How does a binder hold a surface where oily side chains lie close to charged ones? It has to cover the nonpolar groups while leaving the polar ones either water or a partner. That is the problem posed by a mostly helical site on the Verruc_Plancto-restricted protein from Verrucomicrobiota.

Target sequence: MSTTSFSDVVDTIRNDDPRFEKGAYFFVRQGLDHTIKALKDSPERSSNHVTGQELLSGIREFALEQYGPMAFTLLNNWGVRRCEDFGDIVFHLVEAGVLGRTESDRKEDFAGAYDFEDAFLAPFRPASQRSDSNN

The starting minibinder, 93 residues long, meets the site with its helices 1 and 3: DDDDNLTDDEKDDIVFYILLGIAELIHKLYKLMAAEKPEDAKEFFKLHDKIIKLLDKYAKKYPRHAKKFNKMKAYANYLLARYIQFLIDAANN

Co-folded model of the target and the binder:
Amino acid sequence: MSTTSFSDVVDTIRNDDPRFEKGAYFFVRQGLDHTIKALKDSPERSSNHVTGQELLSGIREFALEQYGPMAFTLLNNWGVRRCEDFGDIVFHLVEAGVLGRTESDRKEDFAGAYDFEDAFLAPFRPASQRSDSNN
Amino acid sequence: DDDDNLTDDEKDDIVFYILLGIAELIHKLYKLMAAEKPEDAKEFFKLHDKIIKLLDKYAKKYPRHAKKFNKMKAYANYLLARYIQFLIDAANN
Repeated sequence: MSTTSFSDVVDTIRNDDPRFEKGAYFFVRQGLDHTIKALKDSPERSSNHVTGQELLSGIREFALEQYGPMAFTLLNNWGVRRCEDFGDIVFHLVEAGVLGRTESDRKEDFAGAYDFEDAFLAPFRPASQRSDSNN
Repeated sequence: DDDDNLTDDEKDDIVFYILLGIAELIHKLYKLMAAEKPEDAKEFFKLHDKIIKLLDKYAKKYPRHAKKFNKMKAYANYLLARYIQFLIDAANN
């Protein structure tokens, strides 16, 4: 049992790089846990190592299942607006020793998976009226 | 002023869980709206009122986080407008 909590680790990370609020790190940790659980239910899998693209997909699935349309707002509240931000959070956690190193430590492994509006907002817009904003 | 004897870090942790809980309630509100059933109107308005009351309460209790609660309030009111428009459209056809 660690004498240093995840909360304490996040506080240390944020002292060095305060771009993301504490909730962002907890959210990514929850998304990783969800992703690992989903992948372990696949009996053909021979490795417990989660790729960056698998994590991004699992985070989206977790967020939409749990928080639906508020996922976008929660992430924005915490400073998370692009898939690269998830990558930066993961790298912070790896550097802190909370996560194991991935084969890829490149931001491009987290870039281009999805646009946040398409991933987290579009599913909840009315299809017939998504372009008509009343001003 | 902070008068509940909690540190800022402790308040931030509490607010984190409050925001997640309210986000789940707003998700339920969305599902009611998206189901497009006029008979759900009483349930929808009751849940919306509960959500607004919680958001107002916590914005006052945790003023450093008021903008986060107010953004959720704006979205909950957007859902109200969509559901009311649905009810109008359903009544016209």

All structures and binding effects here are computed rather than measured. Each candidate is one edit away from the parent, the best design so far, and an edit carries forward only if it improves the prediction.

## Candidate 1

True or false: Y75→L weakens predicted binding.

Result: True, by a wide margin. In the parent, Y75 on helix 3 rests against target P69 and M70, while the leucine variant cannot be placed reliably. Aromatic rings stack well on proline, and leucine probably cannot supply that flat face.

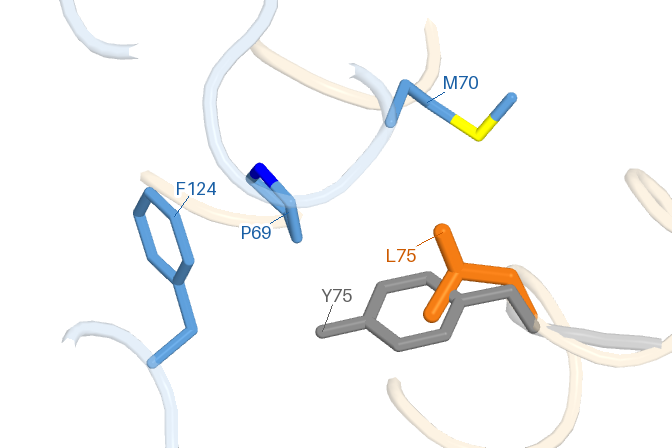
Y75→L beside target P69, M70 and F124, with the old side chain gray, the new one orange and target residues blue. Here and below, any dashes link polar atoms that lie close in one sampled model; the text follows the consensus of the predictions, so the two can differ.

## Candidate 2

Is the Y30→Q variant expected to bind more strongly than the parent?

Result: No, it is predicted to be far weaker. Binder Y30, on helix 1, touches the rings of target P69 and F124. Flexible, polar glutamine seems a poor partner for them, and no dependable complex emerges.

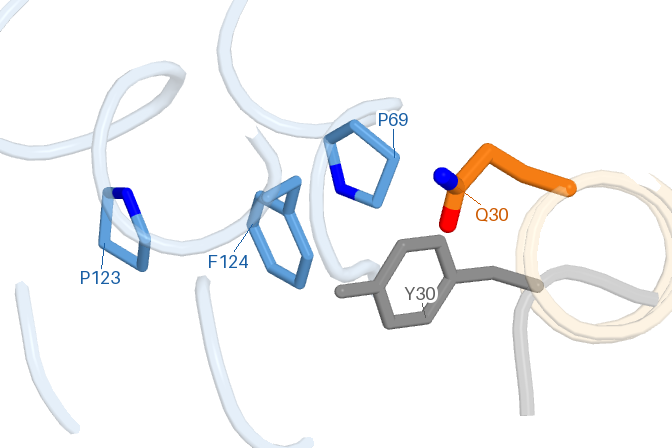
Y30→Q with target P69, P123 and F124.

## Candidate 3

Where does Y30→R belong: stronger predicted binding, weaker, or unchanged?

Result: Much weaker in the model, with an uncertain binding position. Arginine has ample reach, but it would bring a charge to the nonpolar target pair, P69 and F124, that tyrosine covers.

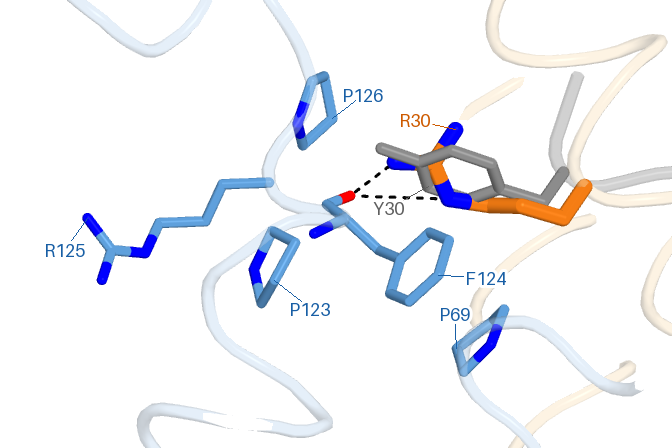
Y30→R near target P69, F124 and R125.

## Candidate 4

If we introduce A23→V, does predicted binding go down?

Result: Yes, the prediction drops sharply. Binder A23, on helix 1, tucks against target Y67 and M70, and valine yields no trustworthy arrangement. Its two extra methyl groups may crowd a place where the proteins approach closely.

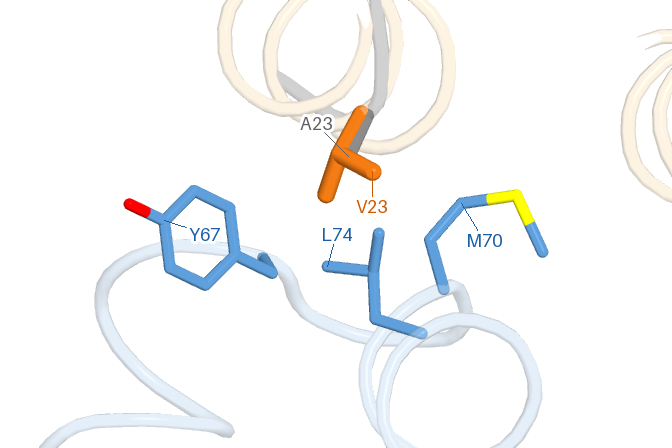
A23→V laid onto the parent's pose, with target Y67, M70 and L74.

## Candidate 5

Does H27→Q favor or disfavor modelled binding?

Result: It disfavors modelled binding. Binder H27, on helix 1, lies along target Y67, G68 and P69. Glutamine keeps the first two and hydrogen-bonds to the backbone of target E65, but loses P69, while binder K71 parts from target T73. The new bond apparently does not repay the lost packing.

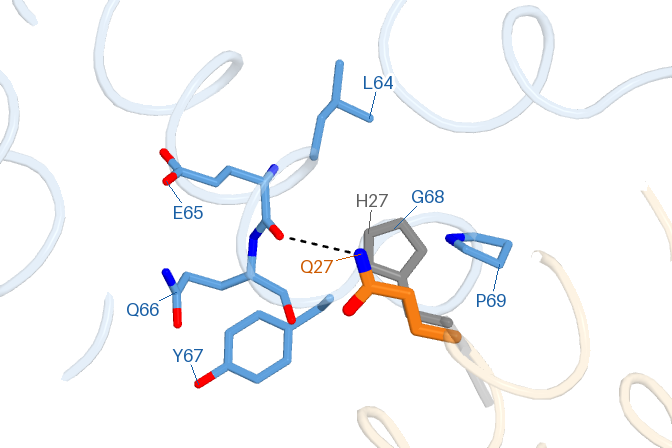
H27→Q alongside target L64 through P69.

## Candidate 6

True or false: Y30→I lowers the expected affinity.

Result: True, expected affinity falls a long way. Tyrosine's contacts with target P69 and F124 give way to an unresolved interface. Isoleucine is hydrophobic, so its failure alongside glutamine and arginine suggests that the ring's shape matters.

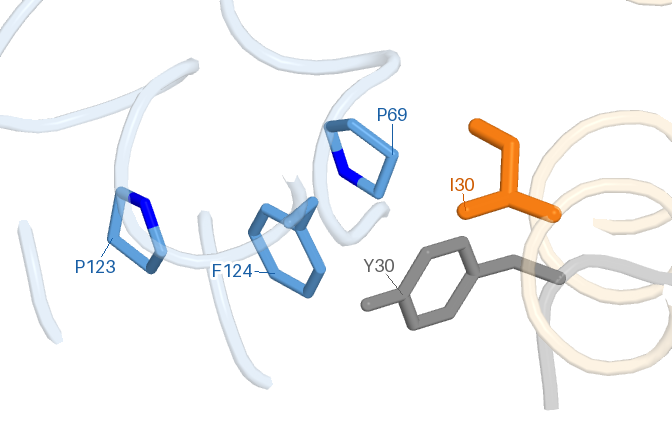
Y30→I with target P69, P123 and F124.

## Candidate 7

Does H27→A make a stronger predicted binder than the parent?

Result: No, the model makes it far weaker and settles on no clear placement. A lone methyl group probably cannot span the target's Y67 to P69 stretch as histidine does.

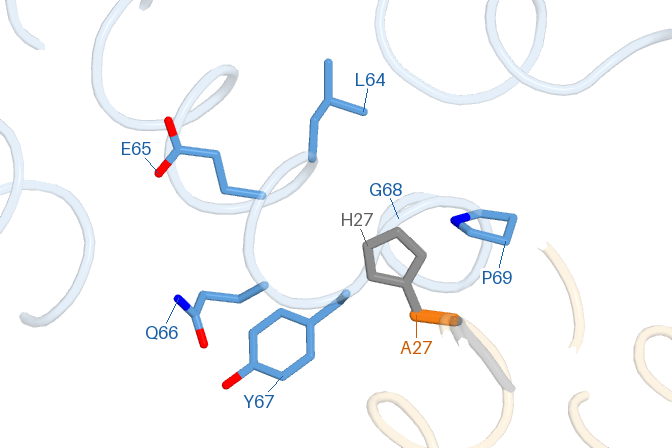
H27→A overlaid on the parent's pose, beside target L64 through P69.

## Candidate 8

Would you file H27→M under stronger, weaker or unchanged computed binding?

Result: Computed binding is much weaker, and the new contacts cannot be read reliably. Methionine has the bulk that alanine lacks, so size alone seems insufficient. All three replacements point to histidine's flat, polar ring suiting target Y67, G68 and P69.

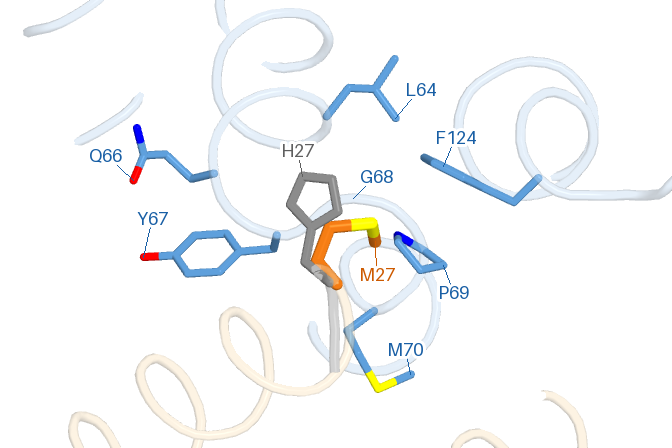
H27→M laid onto the parent's pose, near target Y67, G68, P69 and M70.

## Candidate 9

Suppose we make K68→H: does predicted binding fall?

Result: Yes, predicted binding falls steeply. Binder K68, on helix 3, forms a salt bridge with target E21 and touches N77. Shorter, mostly neutral histidine is unlikely to keep that pairing, and the variant docks without confidence.

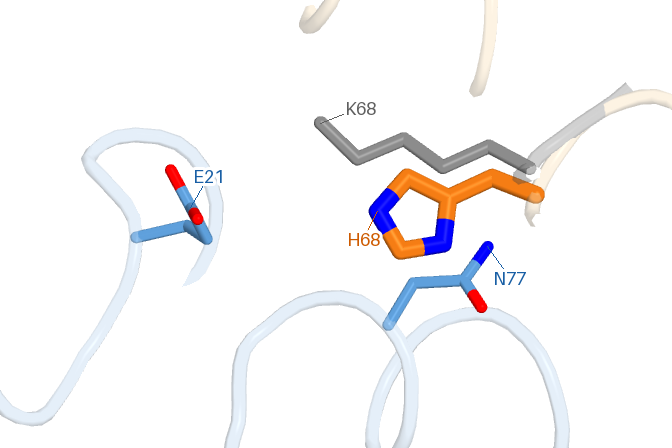
K68→H with target E21 and N77.

## Candidate 10

Is K68→Y expected to help or hinder binding?

Result: It is expected to hinder binding greatly, again leaving no reliable geometry. Tyrosine removes the charge facing target E21 and puts a rigid ring near N77, and either change could be responsible.

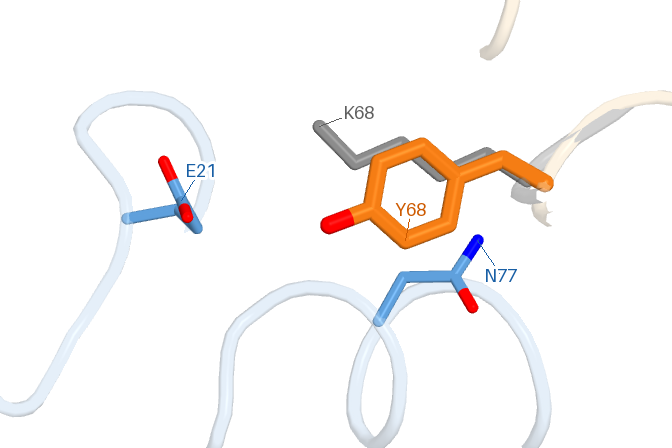
K68→Y with target E21 and N77.

## Candidate 11

True or false: I26→Y gives a weaker modelled binder.

Result: True, modelled binding is far weaker. Both side chains reach from helix 1 to target M70, but with tyrosine present, the neighboring binder H27 loses target P69. The larger ring may disturb its neighbor, though one lost contact hardly explains so large a drop.

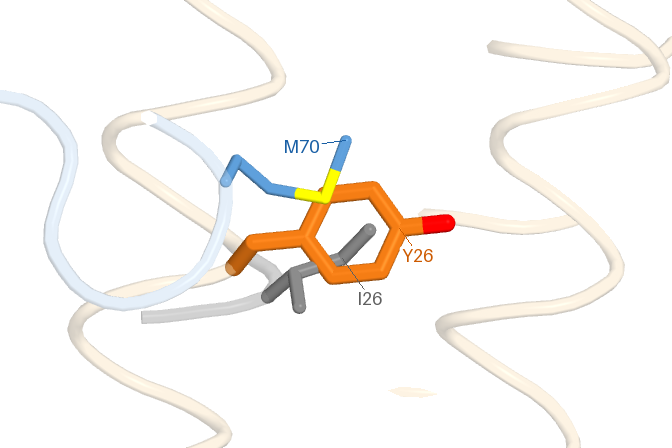
I26→Y beside target M70.

## Candidate 12

Is the D13→Y variant predicted to bind better than the parent?

Result: No, it is predicted to bind much worse. Binder D13, on helix 1, pairs with the positive charge of target K22. Tyrosine cannot form that salt bridge, which may be why no convincing complex appears.

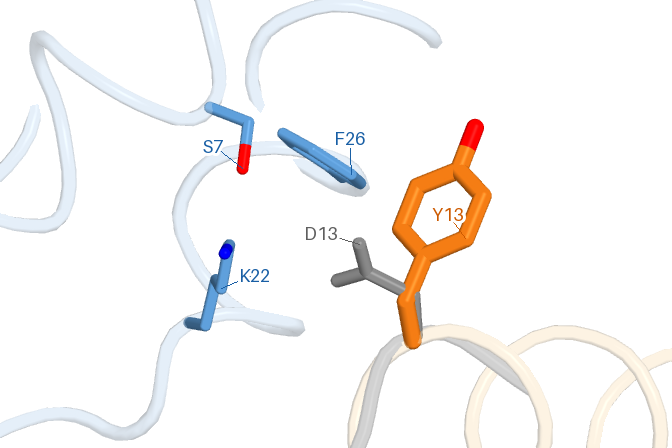
D13→Y overlaid on the parent's pose, with target S7, K22 and F26.

## Candidate 13

Which prediction fits F16→W: stronger binding, weaker, or no change?

Result: Far weaker predicted binding. Binder F16, on helix 1, nestles among target G23, F26 and W78, where glycine leaves room for a ring. The tryptophan variant has no assured fit, perhaps because its double ring is too large.

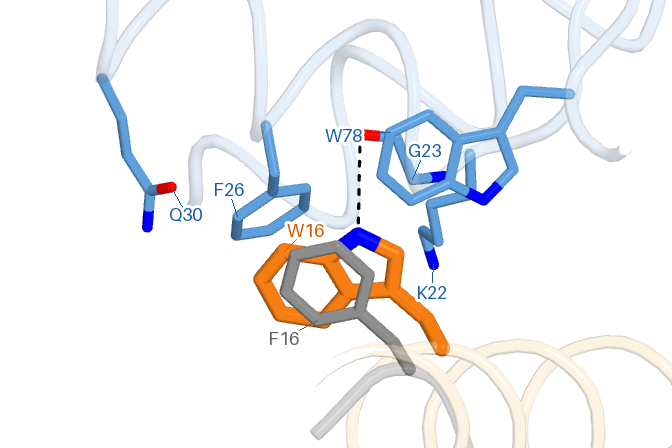
F16→W among target G23, F26, Q30 and W78.

## Candidate 14

If we introduce L19→P, does computed binding go down?

Result: No, computed binding goes up, and this candidate becomes the parent. Either residue only grazes target L74, so the contact changes lie elsewhere. Binder D12 takes over the salt bridge to target K22 from D13 and hydrogen-bonds to target S7, and the backbone of binder V15 hydrogen-bonds to target W78. Meanwhile, binder L20 leaves target L74, and binder R82 loses its bond to the backbone of target F124.

Proline lacks a backbone NH and often bends a helix. Here it may reshape helix 1 and free the V15 carbonyl, one turn back, to accept a hydrogen bond from the target.

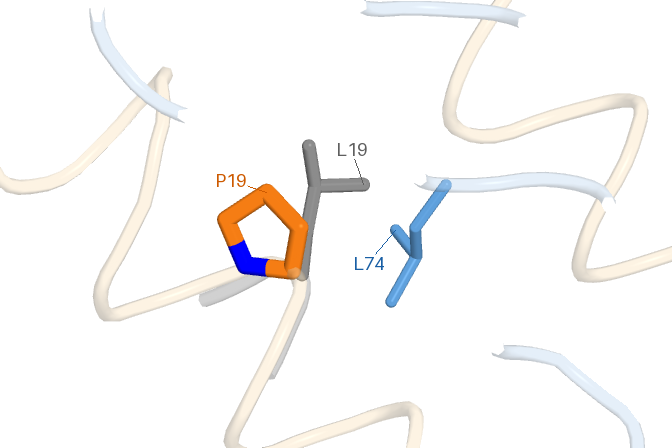
L19→P beside target L74.

## Candidate 15

Does L20→R work for or against predicted binding?

Result: It works against predicted binding. Leucine and arginine both reach from helix 1 to target Y67, so the contacts do not explain the loss. Placing a charge near target L74 and W78 may be costly.

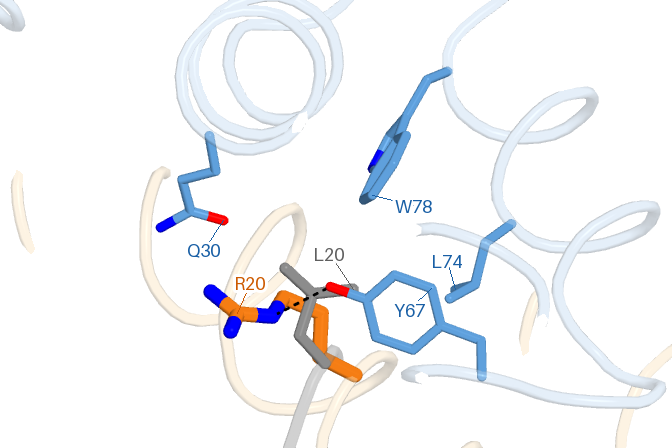
L20→R with target Q30, Y67, L74 and W78.

## Candidate 16

True or false: Y75→R reduces modelled affinity.

Result: True, modelled affinity drops heavily. Arginine keeps target M70 but gives up P69, and although binder R82 regains its hydrogen bond to the backbone of target F124, that does not compensate. As with leucine, the missing ring is the likely cause.

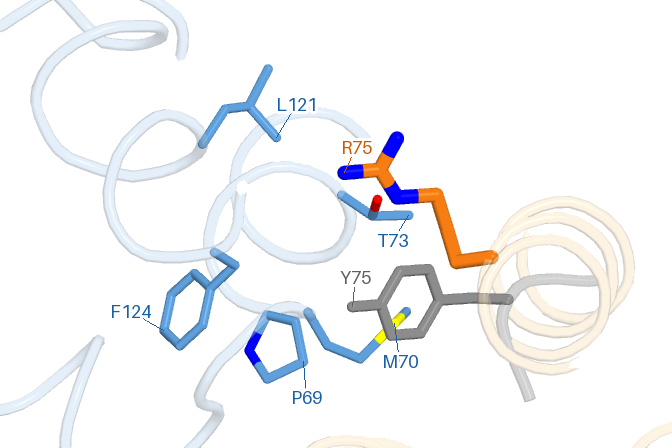
Y75→R near target P69, M70, T73 and F124.

## Candidate 17

Is the K68→I variant a stronger predicted binder than the parent?

Result: Yes, it is predicted to be stronger, and I68 carries forward with P19. In this parent, K68 touches target N77 but no longer pairs with E21. Isoleucine meets target T73, L74 and N77, although binder K71 loses its hydrogen bond to N77. A compact nonpolar group seems to fit here, but histidine and tyrosine were tried while the salt bridge still existed, so the comparison is imperfect.

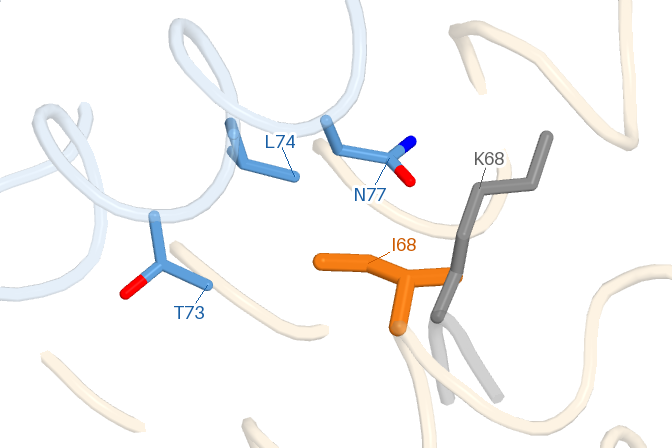
K68→I with target T73, L74 and N77.

## Candidate 18

Where does L20→T belong: stronger expected binding, weaker, or unchanged?

Result: Expected binding is stronger, and the edit is kept. Leucine touches only target Y67 in this parent, whereas threonine also meets L74 and W78. Binder V15, A23 and E24 pick up target E21, L74 and Y67 respectively, while binder I68 loses L74. A side chain smaller than leucine or arginine may let helix 1 settle closer.

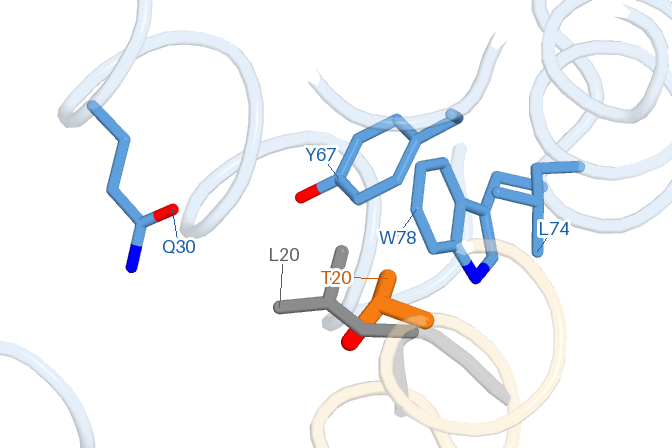
L20→T with target Q30, Y67, L74 and W78.

## Reading the interface

The best design combines L19→P, K68→I and L20→T. It is predicted to bind far better than the start, with a confidently modelled interface.

Final sequence: DDDDNLTDDEKDDIVFYIPTGIAELIHKLYKLMAAEKPEDAKEFFKLHDKIIKLLDKYAKKYPRHAKIFNKMKAYANYLLARYIQFLIDAANN

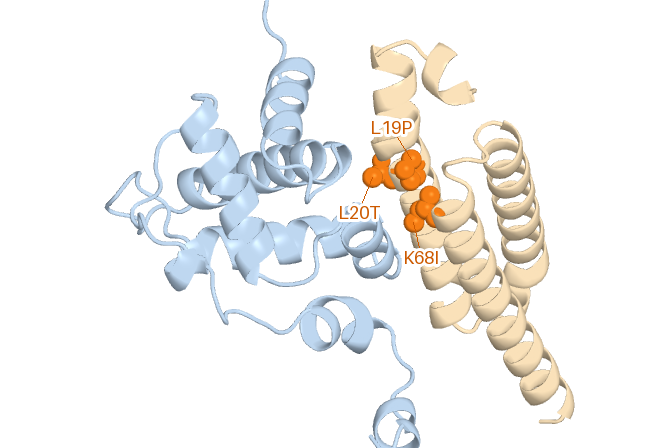
The final complex, with the target pale blue, the binder pale orange and the edited side chains P19, T20 and I68 as orange spheres.

The predictions favor a binder that surrounds the target's Y67 to M70 stretch with closely matched shapes: rings at binder H27, Y30 and Y75 against target P69, a small A23, and I26 against target M70. Binder F16 fills a second patch by target G23, F26 and W78, and an acidic side chain, finally D12, pairs with target K22. Proline is favored at binder position 19, and with it in place, so are nonpolar I68 and compact T20.

The predictions argue against giving up the rings around target P69, enlarging binder positions 16, 23 or 26, and putting arginine at 20, 30 or 75. They also disfavor trading a salt-bridging residue for a ring, as at binder positions 13 and 68 in the starting design.